User: The target is ribosomal RNA large subunit methyltransferase H from Aeromonadales.

Target sequence: MKILVIAVGTKMPSWVNEGINEYVKRMPAHIKLVFKEIEADKRGGRDSEERSMQREGRDIIAAIPKKSLVIALDEHGKEHTSMELAKKIASWQSCSMDITLLIGGPNGLSAECKAMAQELWSLSKLTLPHPLVRVFLAETIYRAWSIDAGLPYHRE

Starting minibinder: MRFFGASEEELRELMRREVRRLKRLPEGRSVEEAASPVAGQAAAYRASLKSGRPIRDLMRFALSVAIEELREEGLDDRADRLERARRS

Here is the predicted structure of the unmutated complex.
Amino acid sequence: MKILVIAVGTKMPSWVNEGINEYVKRMPAHIKLVFKEIEADKRGGRDSEERSMQREGRDIIAAIPKKSLVIALDEHGKEHTSMELAKKIASWQSCSMDITLLIGGPNGLSAECKAMAQELWSLSKLTLPHPLVRVFLAETIYRAWSIDAGLPYHRE
Amino acid sequence: MRFFGASEEELRELMRREVRRLKRLPEGRSVEEAASPVAGQAAAYRASLKSGRPIRDLMRFALSVAIEELREEGLDDRADRLERARRS
């Protein structure tokens, strides 16, 4: 099973990649968690933020693998408990389903991207700085899998 | 303190940028929009309480910096809301 995270924005600080890799390296061999970056569109300026978001959205859509369950991260999406996510991971594994999660740029995901998604999720109310969203998502996925696998995981 | 290799100063600068963005957002948009900048920071902190210690420590530090920056920018009402949300 492959879980692909498509995120808008390159030039992340090195600690973002270190934080992501902390959880990617702990995933089991049969679950590949991979992050792919899309370059943010700088042409839009303030007067055409919508156009920049749309151009970013077309690049995102082009990067979505065929036959993938697409999930968009959106502030209006459904929040899930760690137990609910564990059940989803179990279901995806049993169906050998590939998953693609979309993280938009500063202006969010285009309507076209959201229309591609079968589900909309909220990790938080989208006021997190973008680098923190990536690290938090990686931990959230690992945590959900660790619950499904019955593994002890660091506790508060 | 370090968080996945980030220094405290790197995280402070990230949060300063976020607070400046929040300062530009109007308080009285829709109910959801008016609550979103401050409630979003508090909700992210609460969501992190179920996470492992590295994430909890990161989000606790980020929230503390956000509160400090809001007070330095003269936004005490927003800072008070974040402090109350952290404790509830």

All structures and binding outcomes here are predictions, with no measurements behind them.

Would the binder variant Gln41Ala/Ile55Met be preferred over the starting design?

Model: Yes, it is predicted to bind better and becomes the baseline. In helix 2, alanine gives up Gln41's hydrogen bond to the target's Thr127 backbone. In helix 3, Met55 keeps isoleucine's contacts with target Phe136 and Glu139 but trades Tyr23 for Val135. Binder Lys50 and Arg56 also reach target Arg155, while binder Met15 and Gly52 lose contacts. Flexible methionine may fit this largely hydrophobic patch better, though neither substitution is tested alone.

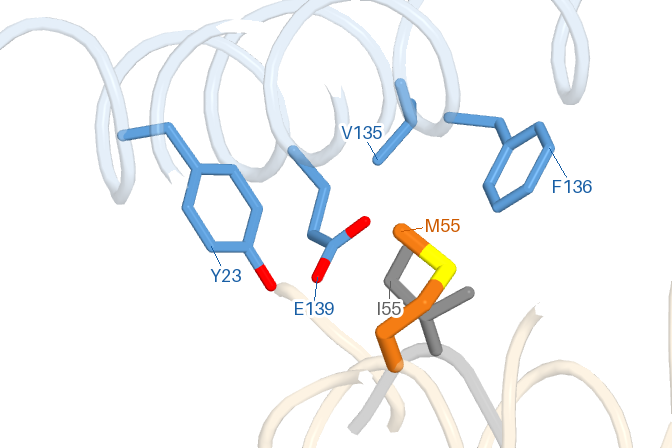
Ile55Met beside target Tyr23, Val135, Phe136 and Glu139, with the old side chain gray, the new one orange and target residues blue. Throughout, dashed lines are the polar contacts of just the one model drawn; the description keeps to bonds found in a majority of the models.

User: Is the effect of Phe4Met/Glu10Asp on affinity positive, negative or null?

Model: Strongly negative, as modelled. The binder's loop residue Phe4 lies against target Gly19, Glu22, Tyr23 and Val135, and Glu10 in helix 1 meets target Trp15. The variant cannot be placed reliably. Losing the broad ring may matter, as may shortening residue 10.

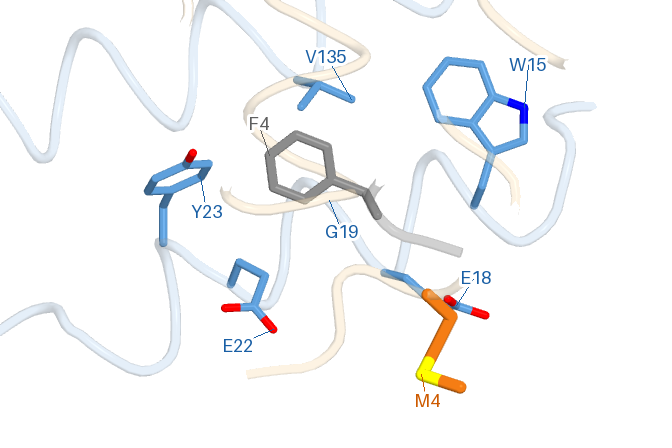
Phe4Met overlaid on the baseline pose, near target Gly19, Glu22, Tyr23 and Val135.

User: True or false: Gly5Leu would outperform the baseline.

Model: False, it is predicted to underperform badly. Gly5 only grazes target Trp15 and Glu18, yet leucine leaves the docking uncertain. This loop may need glycine's flexibility or small size.

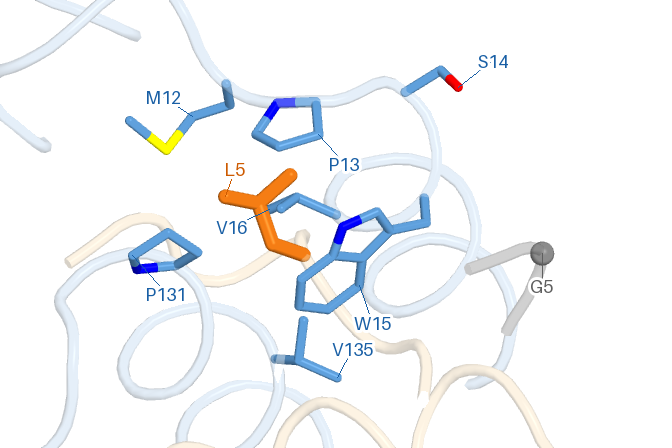
Gly5Leu overlaid on the baseline pose, near target Trp15, Pro131 and Val135.

User: How does Leu11Tyr look for binding?

Model: Very poor; predicted binding deteriorates sharply. Leu11 in helix 1 rests against target Trp15, and tyrosine yields no dependable arrangement. Its larger, hydroxyl-tipped ring probably fits badly beside the tryptophan.

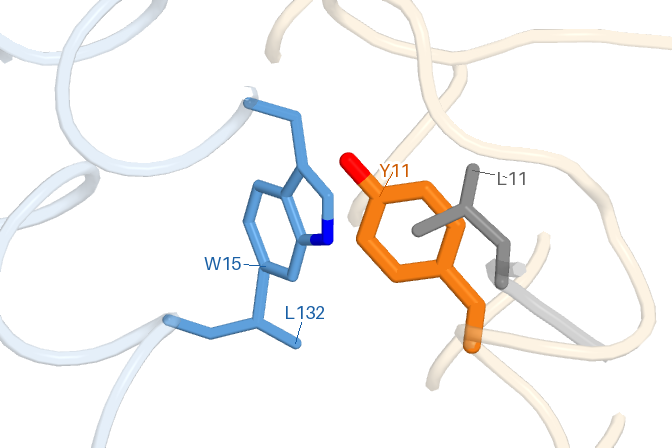
Leu11Tyr with target Trp15 and Leu132.

User: Is Glu10His/Leu11Ala a weaker or stronger partner for the target?

Model: Much weaker, the prediction suggests. Both original helix 1 residues touch target Trp15, and the variant's placement is unclear. Alanine removes most of leucine's hydrophobic surface, so position 11 may need an intermediate size, although His10 could share the blame.

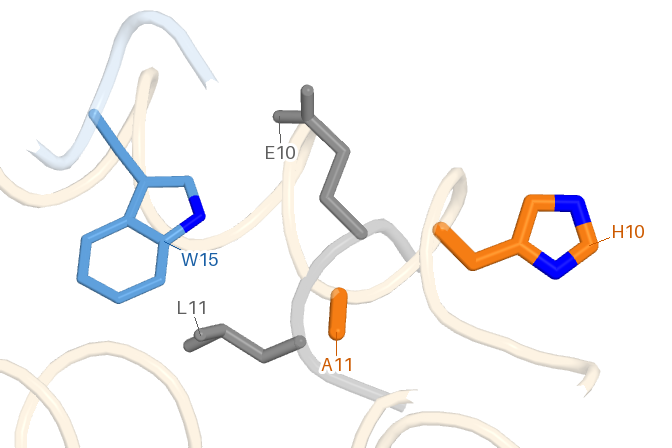
Glu10His/Leu11Ala with target Trp15.

User: Should I worry about Glu10Met/Ser51Lys, or welcome it?

Model: Worry, as binding is predicted to worsen greatly. Binder Glu10 meets target Trp15, while the loop residue Ser51 hydrogen-bonds to target Glu139. Lysine could in principle pair with that glutamate, but no convincing complex emerges. It may be too long for serine's place, though Met10 confounds that reading.

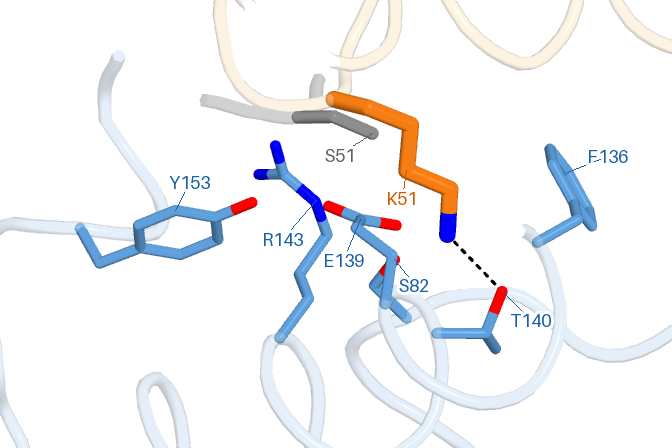
Ser51Lys with target Phe136, Glu139, Arg143 and Tyr153.

User: Would Met55Pro be preferred over the baseline?

Model: No, the baseline is expected to bind far better. Met55 sits against target Val135, Phe136 and Glu139, whereas the proline variant has no trustworthy placement. Proline lacks methionine's reach and a backbone amide hydrogen, so it may both vacate the patch and distort helix 3.

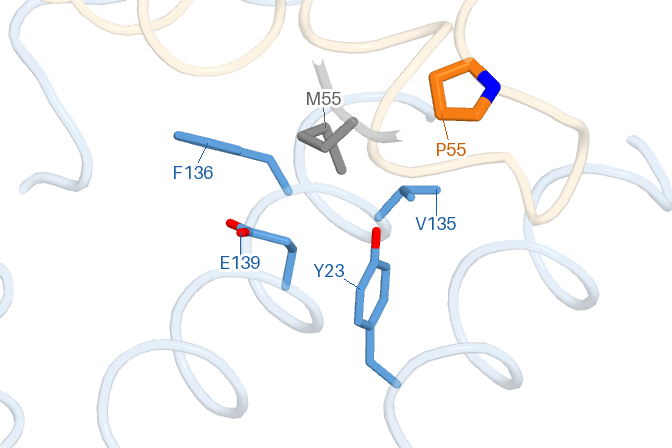
Met55Pro overlaid on the baseline pose, near target Tyr23, Val135, Phe136 and Glu139.

User: Is the effect of Pro37Leu/Lys50Arg positive, negative or null?

Model: Positive for predicted affinity, so this step sets the new baseline. Both positions are in helix 2. Pro37 has no lasting target contact, while Leu37 brushes target Thr127. Arg50 keeps lysine's contact with target His154 and backbone hydrogen bond to Arg155, and adds packing against that arginine. Binder Met15 also regains target Pro129. The gain could come from arginine's broad, flat tip, from relieving the helix of a proline, or both.

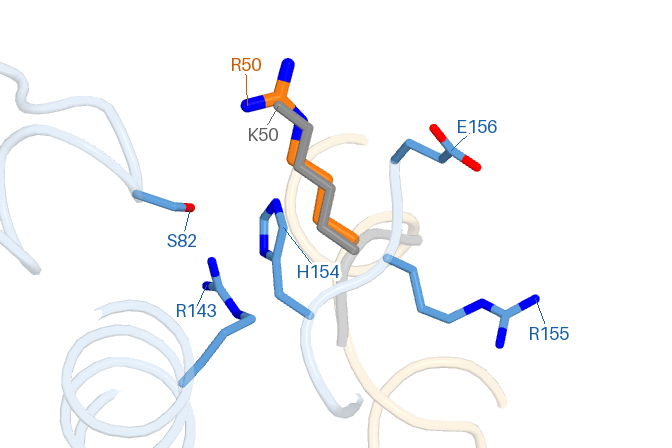
Lys50Arg with target His154, Arg155 and Glu156.

User: True or false: Ser51Phe/Gly52Ile would outperform the baseline.

Model: False, its computed binding falls far short. Ser51 hydrogen-bonds to target Glu139, and Gly52's backbone to target Tyr153. The variant finds no reliable position. Phenylalanine lacks the hydroxyl and isoleucine restricts the backbone, so either could upset this loop.

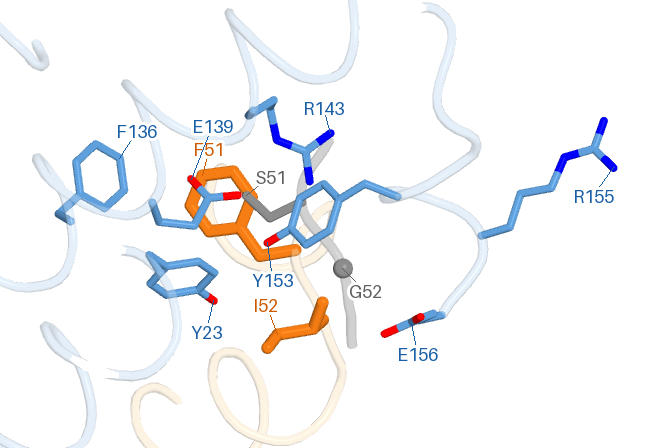
Ser51Phe/Gly52Ile with target Glu139, Arg143, Tyr153 and Arg155.

User: How does Arg29Lys/Leu58Phe look?

Model: Poor, with a large predicted loss. Arg29 in helix 2 forms a salt bridge with target Glu49, and Leu58 in helix 3 leans on target Leu132. The variant's docking is unresolved. Because lysine keeps the charge, crowding by phenylalanine is a plausible but unproven cause.

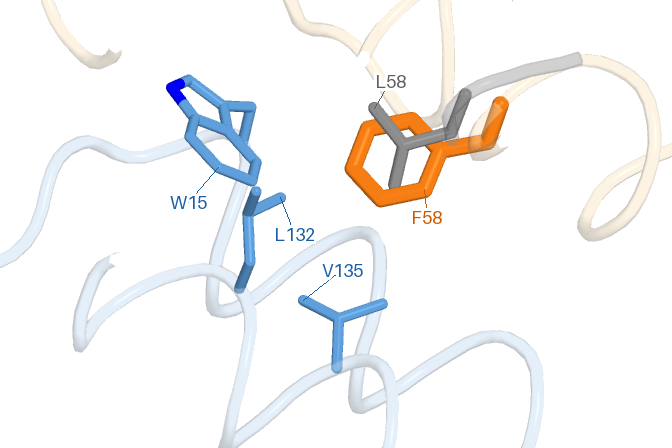
Leu58Phe with target Trp15, Leu132 and Val135.

User: Is Ala6Pro/Gly40Ser a weaker or stronger partner?

Model: Far weaker, as modelled. The loop residue Ala6 contacts target Trp15, and Gly40 in helix 2 skims target Lys125 and Thr127. No clear binding mode remains. Proline may constrain the loop, or serine may crowd a close approach.

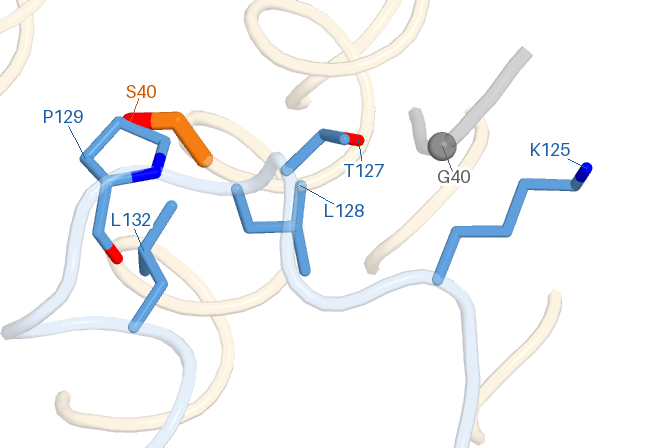
Gly40Ser overlaid on the baseline pose, near target Lys125, Thr127 and Leu128.

User: Is Leu37Gly/Met55Ile cause for worry or for optimism?

Model: Worry; binding is predicted to drop steeply. Gly37 loses the light touch on target Thr127, and Ile55 keeps target Phe136 and Glu139 but loses Val135. Binder Arg50 loses target His154 and its hydrogen bond to Arg155. Binder Gly52 switches from target Tyr153 to Glu139, and binder Arg56 gains a hydrogen bond to target Glu156. This fits a preference for methionine at 55, but glycine may also loosen helix 2.

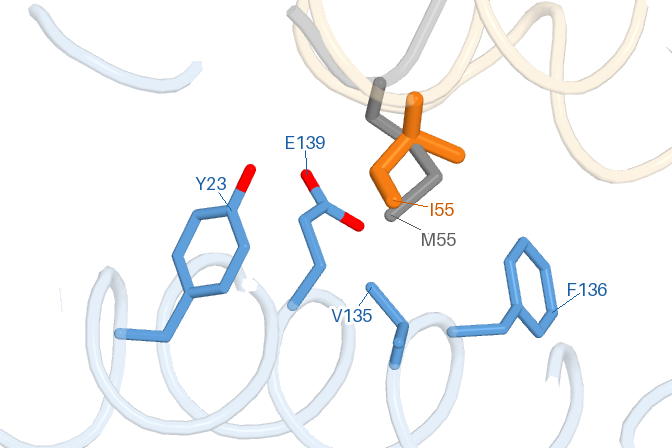
Met55Ile with target Tyr23, Val135, Phe136 and Glu139.

User: Would Ala34Leu be preferred over the baseline?

Model: Yes, it is predicted to bind far better and becomes the baseline. Neither alanine nor leucine at this helix 2 position touches the target consistently, so contacts do not explain the gain. Leucine might improve packing within the binder.

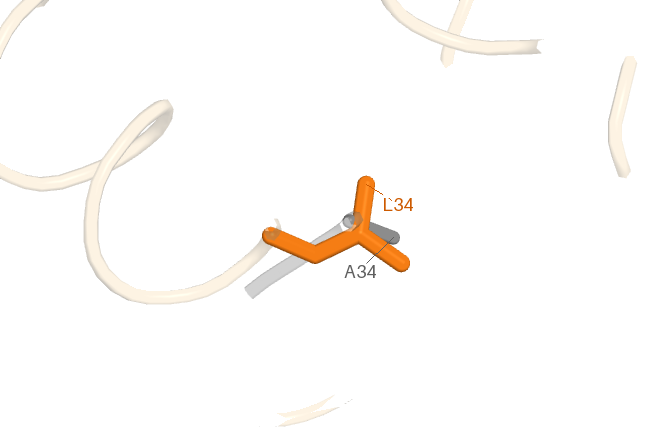
Ala34Leu, with no target residue near enough to draw.

User: Is the effect of Ala44Leu positive, negative or null?

Model: Strongly negative in the prediction. Ala44 in helix 2 nestles against target Lys125, whereas Leu44 meets target Val135 in a shifted pose. Binder Ser36 loses its hydrogen bond to target Thr127, and binder Arg50 its hold on target Arg155. Leucine seems too bulky for the original fit.

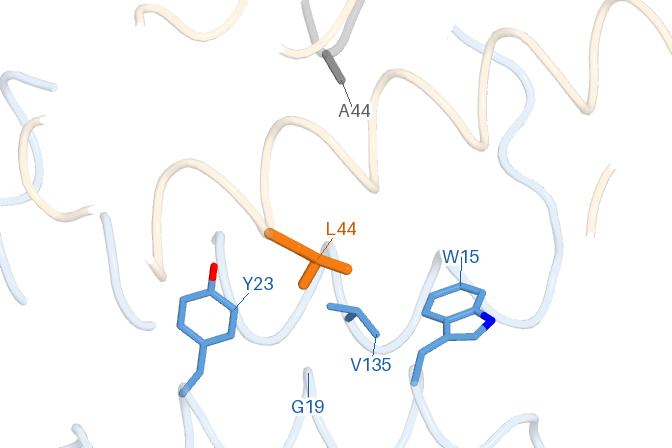
Ala44Leu near target Trp15, Tyr23 and Val135, with the old binder overlaid on the new pose.

User: True or false: Leu14Asp/Met59Val would outperform the baseline.

Model: False, it is expected to bind much worse. Leu14 in helix 1 fits among target Trp15, Pro129, Pro131 and Leu132, while aspartate merely grazes Trp15. Met59 in helix 3 reaches target Leu128 and Phe136, while valine holds neither. The binder shifts and loses other packing against target Lys125, Thr127 and Pro129, despite a new hydrogen bond to Glu156. A charge in a hydrophobic patch and a shortened side chain could both contribute.

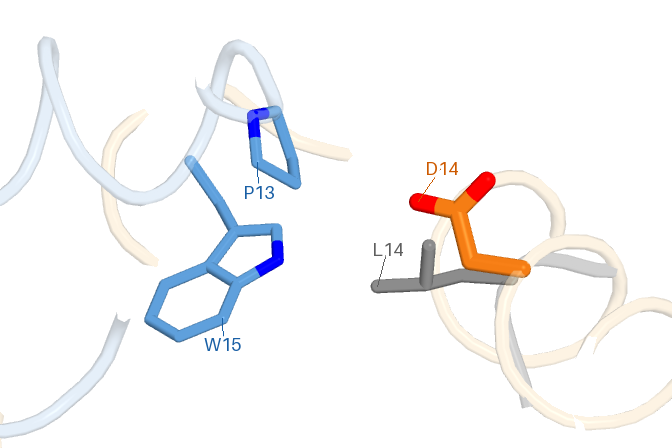
Leu14Asp near target Pro13 and Trp15, with the old binder overlaid on the new pose.

User: Which design is best overall?

Model: The one carrying Ala34Leu/Pro37Leu/Gln41Ala/Lys50Arg/Ile55Met, which has a confidently modelled interface and is predicted to bind far better than the start.

Its sequence: MRFFGASEEELRELMRREVRRLKRLPEGRSVEELASLVAGAAAAYRASLRSGRPMRDLMRFALSVAIEELREEGLDDRADRLERARRS

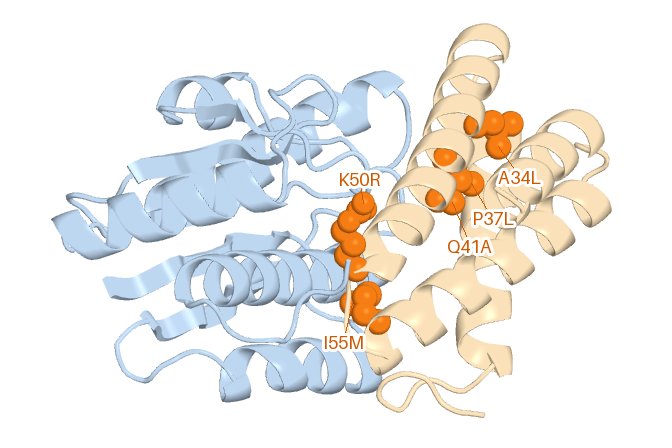
The final complex, with the target pale blue, the binder pale orange and side chains that differ from the start as orange spheres.

User: What does this target want from a binder?

Model: The predictions favor closely fitted hydrophobic side chains. These include the binder's aromatic Phe4 against target Tyr23 and Val135, its Leu11 and Leu14 around target Trp15, its Leu58 on target Leu132, and its long, flexible Met55 and Met59 beside target Phe136.

The favored design adds polar links from binder Arg29, Arg50, Ser51 and Gly52 to target Glu49, Arg155, Glu139 and Tyr153, respectively. It also has leucines at binder positions 34 and 37, despite little or no target contact there.

In the binder, the predictions argue against bulk at Gly5 or Ala44, tyrosine at 11 and proline at 55. Charge at 14 and large residues at 51 and 52 also look unfavorable, though that evidence comes only from paired substitutions.